# Refining a nanobody against the bacterial ATP synthase epsilon chain

The nanobody covered a surface of the bacterial ATP synthase epsilon chain made of largely nonpolar strands, their neighbouring loops, and a helix mixing acidic and hydrophobic side chains. All structures and binding outcomes described here were computed, not measured.

Target sequence: MTDRFLLSVLTPDTKIFDGSVDHVAVSGDQGEFGVLPGHYPYITAVRPGALSLETKDGKQVWAVGPGFAQVAAEKVSIVVSSCRPVADIDVEASKQALAQAEKVLLDASPGDSEYADAEIEAAIALGEIVAAERLQG

Starting nanobody: EVQLVESGGGLVQTGGSLRLSCTASGSISSFLIMGWYRQVPGTQYELVAGITRSGGTFYEDSVKGRFTISRDNAKNTLYLQMNSLKPEDTGMYYCAGVSTRTGDLSWGQGTQVTVSS

In silico complex, binder last:
């Protein structure tokens, strides 16, 4: 790869990545998409799933919750609700977390903080499951 | 479908302040994450600031310390307080949000900010 661009990946708590990459791929509205140098600028949603990036030192894969991405000629900024290395994910625990969140959604009222929290937990767990399954496929 | 409407832009001198507002047609608590983007003349869209439903915030380095994102769920409004404005901050400012239910992106039509020398 002869061209590189800057990538920032952020969660509410911390900056997960800030550096030069050859490639980044995330799940968007129309499925997974990749970003290469010189791409047209745009903004899009990030769906729960895998985020992969490639540096001179190799490939990294993360599980991400919902967020959005801004793509510009020299910089991509990705902001997500959660971001975990895919290697740290226990898929069975993620499935249990999703099932538990879904139970809360059935029992709680949409105006309750428990409902809102469960929506976020379900989305994060789904992203972990999807990301882990991508590596197995 | 939730619509977002920005307001509060205008003309201001260097060093001045503005507060942008973004009002949703539905509840802003339905968004997992909301943010402000801008298109500065001669540049591309860039992320300015974001806020999660739990209140966590993040900022582009060039605005950190000068801009503050916040929201008021009771008023159903997202805010961007912009202080110490510079001519480089001139641009069209957009509000955006990601739905917790669908993951869909909602995007406003923008409000113009112009910072004179």
């Amino acid at each position: 790869m002869t061209d590189r661009f800057l990538l920032s990946v952020l969660t509410p708590d911390t900056k997960i990545f800030d550096g030069s990459v050859d490639h980044v791929a995330v799940s968007g509205d129309q499925g997974e998409f990749g970003v290469l140098p010189g791409h047209y600028p745009y903004i899009t949603a990030v769906r729960p799933g895998a985020l992969s990036l490639e540096t001179k030192d190799g490939k990294q894969v993360w599980a991400v919750g919902p967020g959005f991405a801004q793509v510009a000629a020299e910089k991509v900024s990705i902001v997500v609700s959660s971001c975990r290395p895919v290697a740290d994910i226990d898929v069975e625990a993620s499935k249990q977390a999703l099932a538990q969140a879904e139970k809360v959604l059935l029992d709680a009222s949409p105006g309750d903080s428990e409902y809102a929290d469960a929506e976020i937990e379900a989305a994060i767990a789904l992203g972990e499951i999807v990301a882990a399954e991508r590596l197995q496929g | 479908e939730v619509q977002l409407v920005e307001s509060g832009g205008g003309l201001v001198q260097t060093g001045g302040s503005l507060r942008l507002s973004c009002t949703a047609s539905g509840s802003i608590s339905s968004f997992l994450i909301m943010g402000w983007y801008r298109q500065v003349p001669g540049t591309q869209y860039e992320l300015v600031a974001g806020i999660t439903r739990s209140g966590g915030t993040f900022y582009e380095d060039s605005v950190k310390g000068r801009f503050t994102i916040s929201r008021d769920n009771a008023k159903n409004t997202l805010y961007l307080q912009m202080n110490s404005l510079k001519p480089e901050d001139t641009g069209m400012y957009y509000c955006a949000g990601v739905s917790t239910r669908t993951g869909d992106l909602s995007w406003g039509q923008g409000t113009q900010v112009t910072v004179s020398s």

Numbering is sequential along each chain. Each variant was built on the reference, the best design so far, and compared with it.

## I33→T and G103→D

I33 in the nanobody's CDR1 rested on target F68 and V79, while G103 in CDR3 grazed target D29, A45 and R47. Changing them to threonine and aspartate was predicted to impair binding. No reliable pose emerged, leaving the cause unclear.

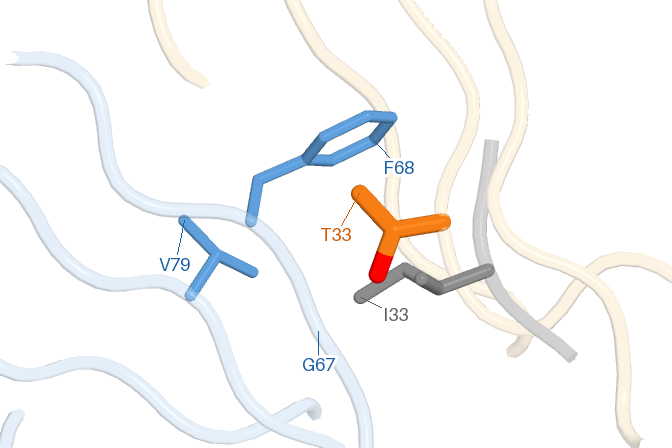
I33→T, with the old side chain in gray, the new in orange, and target G67, F68 and V79 in blue. The close-ups each come from a single predicted structure, whose polar contacts are dashed; the description keeps to bonds found in a majority of the models.

## G56→K and T102→N

G56 in CDR2 brushed target P12, and T102 in CDR3 made a backbone hydrogen bond to target R47. With lysine and asparagine, predicted affinity was about the same, and the reference stayed. K56 packed against P12 and paired with target D13, while N102 kept the hydrogen bond. Exposed salt bridges may add little because water competes for their charges.

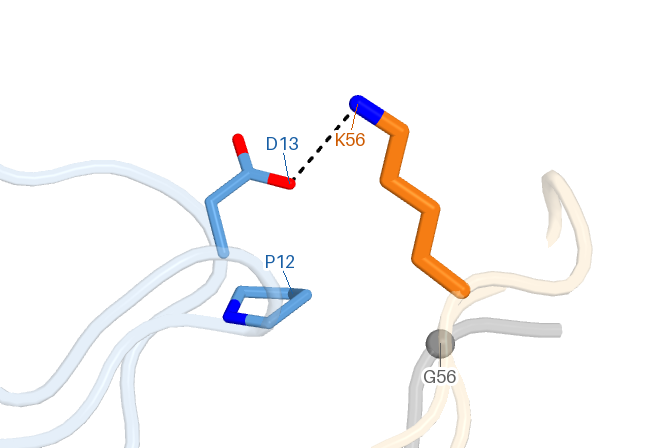
G56→K beside target P12 and D13.

## I33→Y and T100→A

I33, lying on target F68 and V79, became tyrosine, and CDR3's T100, hydrogen-bonded to target E119, became alanine. The variant scored below the reference and could not be placed confidently. Crowding by the ring or loss of threonine's hydroxyl could have been responsible.

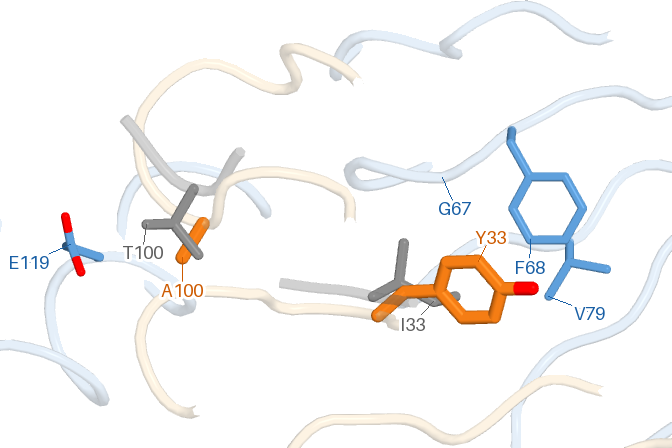
I33→Y and T100→A with target G67, F68, V79 and E119.

## G103→E

Glutamate replaced G103, which had only skimmed target D29, A45 and R47. This brought a predicted gain and became the reference. E103 lay against R47, and the nanobody's I33 and T52 gained contacts with target G67 and S81, respectively. A long acidic side chain plausibly suited the arginine in both reach and charge.

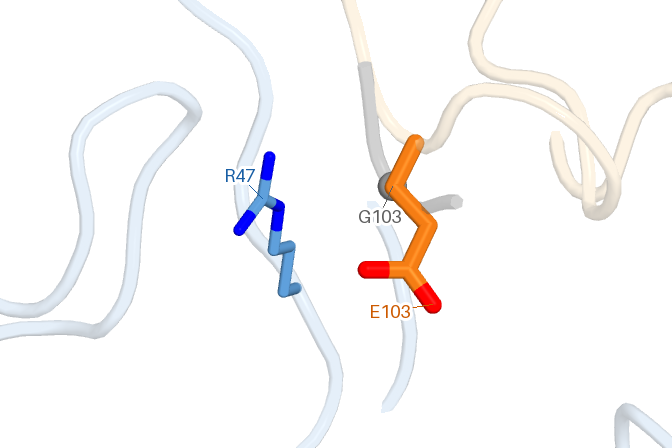
G103→E beside target R47.

## L32→Y and R53→S

L32 in CDR1 touched target P66 and I120. R53 in CDR2 met target A116 and I120 and formed a salt bridge with D117. Tyrosine and serine together were predicted to improve binding, and both were kept. Y32 additionally reached target A123, while S53 retained only I120. Broader coverage of the helix may have outweighed the lost salt bridge.

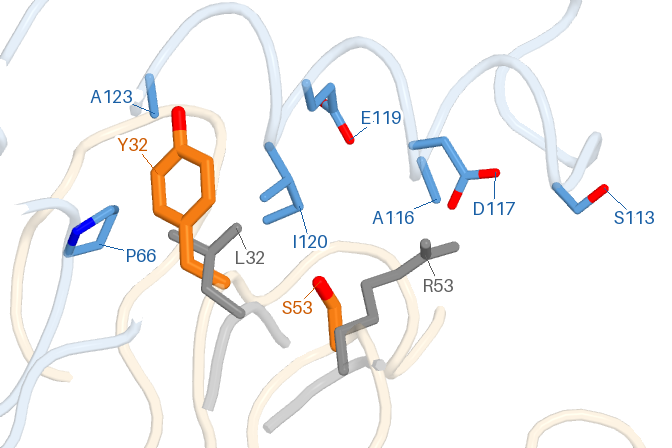
L32→Y and R53→S with target P66, A116, D117, I120 and A123.

## S29→L and T102→F

S29 in CDR1 hardly reached target A116, and T102 now only grazed target R47. The variant with leucine and phenylalanine scored about level with the reference and was set aside. L29 settled on target S113 and A116, but F102 made little contact, and the nanobody's D104 lost its salt bridge to R47. These effects may have cancelled.

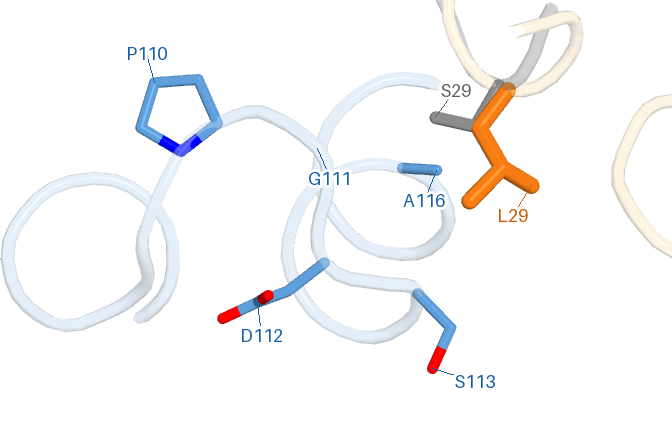
S29→L near target S113 and A116.

## I33→L and T52→I

I33 sat against target G67 and F68, and T52 in CDR2 against target S81. Leucine and isoleucine there produced a large predicted loss. Both kept those partners, but the nanobody's Y32 lost target A123 and its S53 lost target I120. The altered shapes perhaps shifted the loops away from the helix, though neither change was tested alone.

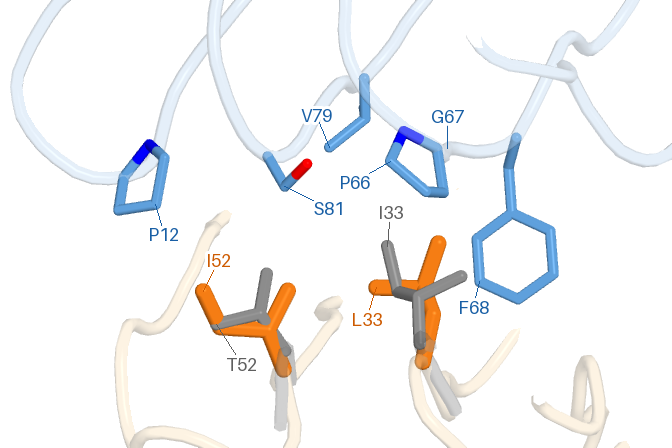
I33→L and T52→I with target G67, F68 and S81.

## Y32→L

Y32, which spanned target P66, I120 and A123, was returned to leucine while S53 remained. Predicted affinity was lower, so tyrosine stayed. L32 touched target P66 and E119 but missed I120 and A123, suggesting that the ring's reach along the helix mattered in its own right.

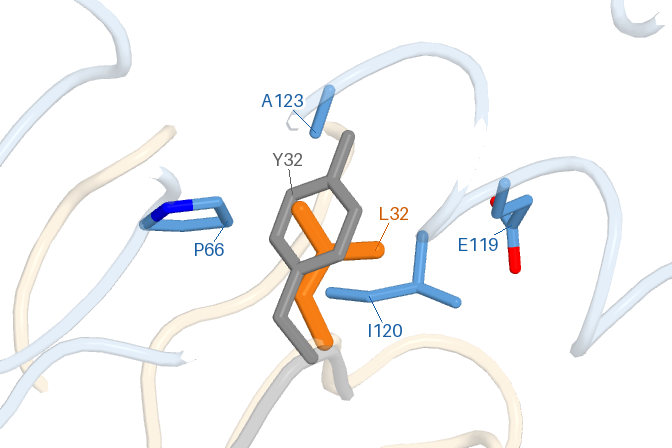
Y32→L among target P66, E119, I120 and A123.

## I33→D

Aspartate replaced I33, which contacted target G67 and F68. The variant scored far below the reference and gave no dependable pose. Placing a charge against a nonpolar patch probably cost both packing and favorable contact with water.

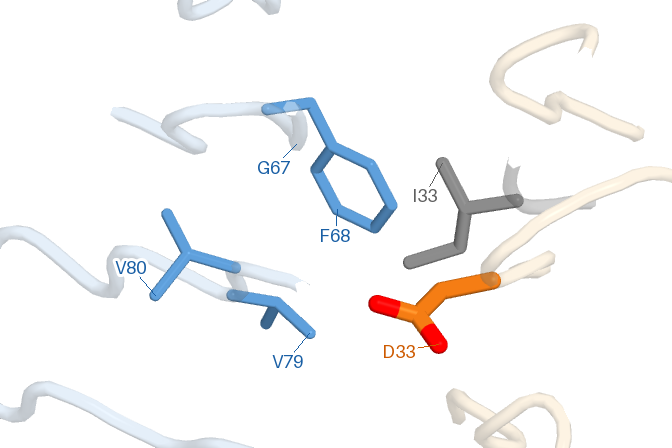
I33→D with target G67, F68, V79 and V80.

## S29→L and L105→I

S29, at the edge of target A116, again became leucine, while CDR3's L105, lying on target I43, T44 and F68, became isoleucine. The predicted gain was large, and both changes entered the reference. L29 packed against A116, and I105 added target A45 to leucine's partners, although the nanobody's S53 lost target I120. Branching nearer the backbone may have fitted this strand better. The earlier neutral variant containing L29 hinted at a role for I105, but its accompanying change prevented a clean comparison.

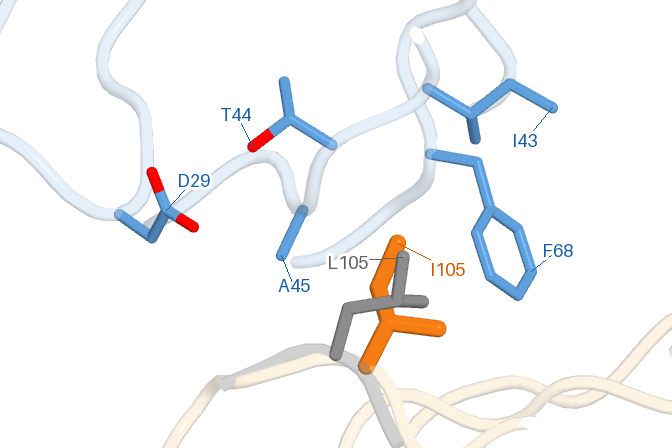
L105→I with target I43, T44, A45 and F68.

## V98→I

V98 in CDR3, nestled against target A45 and F68, was lengthened by one carbon. The change was predicted to impair binding. I98 had the same partners, so the contacts offered no explanation, though space may have been tight.

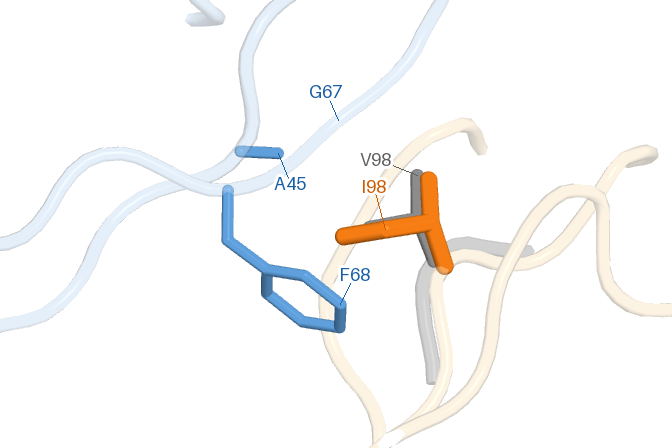
V98→I beside target A45, G67 and F68.

## A96→I

A96, at the base of CDR3, touched target F68. With isoleucine there, predicted affinity was much lower. I96 held no consistent target contact, and the nanobody's I105 and T52 lost target F68 and S81, respectively, despite new framework contacts. The added bulk probably disturbed how the nanobody sat.

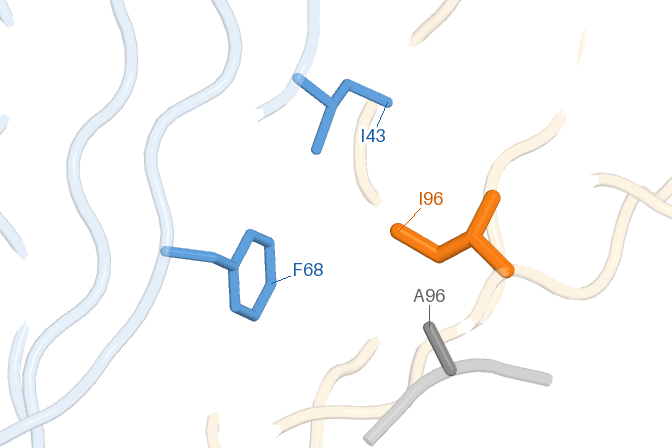
A96→I near target I43 and F68.

## M34→V and S54→R

M34 in CDR1 made faint contact with target F68, as did S54 in CDR2 with target D117. The variant with valine and arginine scored above the reference and replaced it. V34 had no lasting target contact, whereas R54 lay along target I120 and formed a salt bridge with E121. Arginine's long stem and charged tip seemed suited to this mixed helix, though V34 could have contributed indirectly.

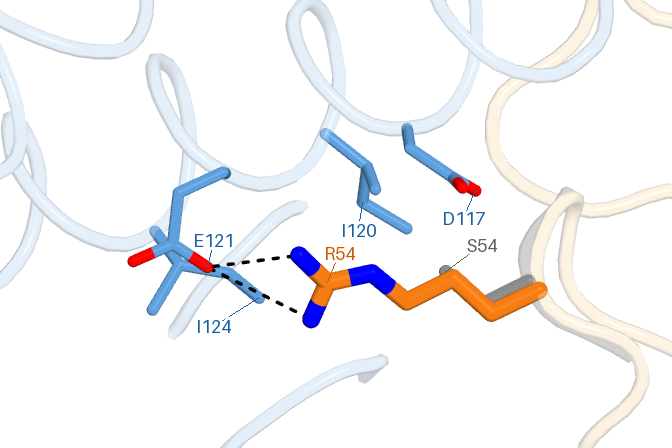
S54→R with target D117, I120, E121 and I124.

## I33→A

I33, resting on target F68, was trimmed to alanine. A large predicted loss followed. A33 no longer touched the target steadily, and the nanobody's L47, T52 and F58 lost target V79, S81 and V80, respectively. Isoleucine apparently supported packing beyond its own contact.

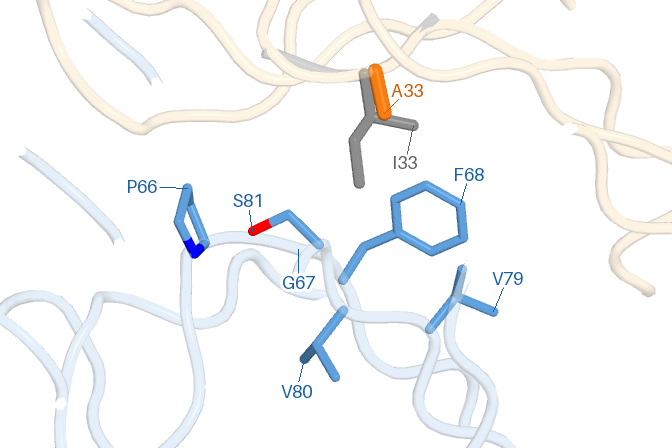
I33→A with target F68, V79, V80 and S81.

## S27→R and L29→E

In CDR1, S27 lightly touched target G111, and L29 covered target S113 and A116. Arginine and glutamate together lowered predicted affinity. R27 hydrogen-bonded to the G111 backbone, but E29 scarcely reached A116, and the nanobody's D104 lost its salt bridge to target R47. Trading nonpolar packing for a negative charge near an acidic helix may have outweighed the new bond.

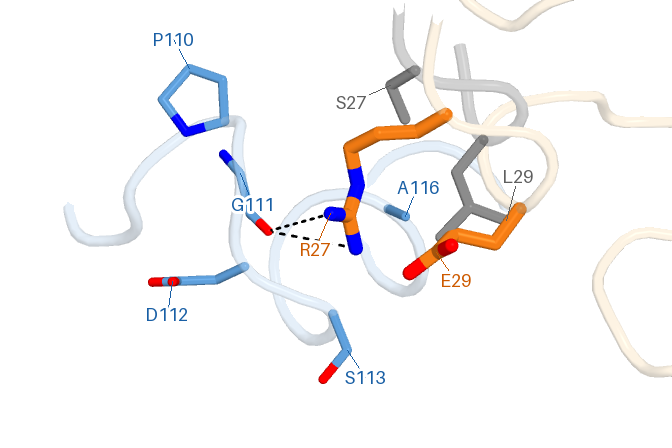
S27→R and L29→E with target G111, S113 and A116.

## The final design

The best design carried S29→L, L32→Y, M34→V, R53→S, S54→R, G103→E and L105→I. Its interface was confidently modelled, and its predicted affinity was far higher than the starting nanobody's.

Final sequence: EVQLVESGGGLVQTGGSLRLSCTASGSILSFYIVGWYRQVPGTQYELVAGITSRGGTFYEDSVKGRFTISRDNAKNTLYLQMNSLKPEDTGMYYCAGVSTRTEDISWGQGTQVTVSS

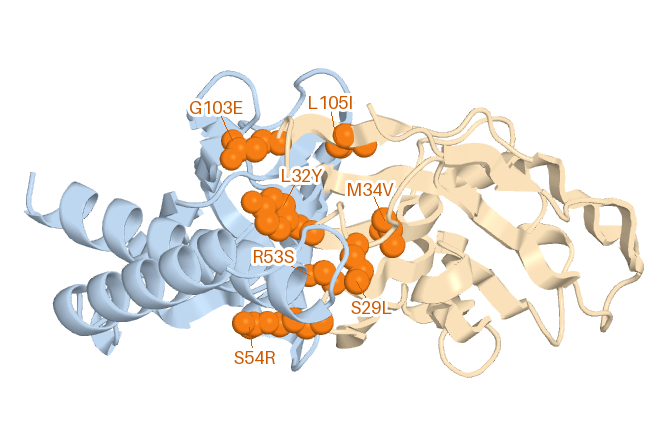
The final complex, with the target in pale blue, the nanobody in pale orange and changed side chains as orange spheres.

## What this target wants from a binder

The predictions favored closely fitted nonpolar side chains over target I43, A45 and F68: isoleucine at nanobody position 33, alanine at 96, valine at 98 and, in a paired change, isoleucine at 105. Framework Y37, Y45, L47 and F58, with W107, completed the cover of the strands.

On the target's helix, they favored the nanobody's aromatic Y32 and, less certainly, nonpolar L29 and basic R54. Opposite target R47, they favored glutamate at nanobody position 103.

They argued against shrinking or charging nanobody position 33, enlarging 96 or 98, and probably putting an acid at 29. Extra contacts at the rim did not ensure a predicted gain, while even one added carbon at the centre could bring a predicted loss.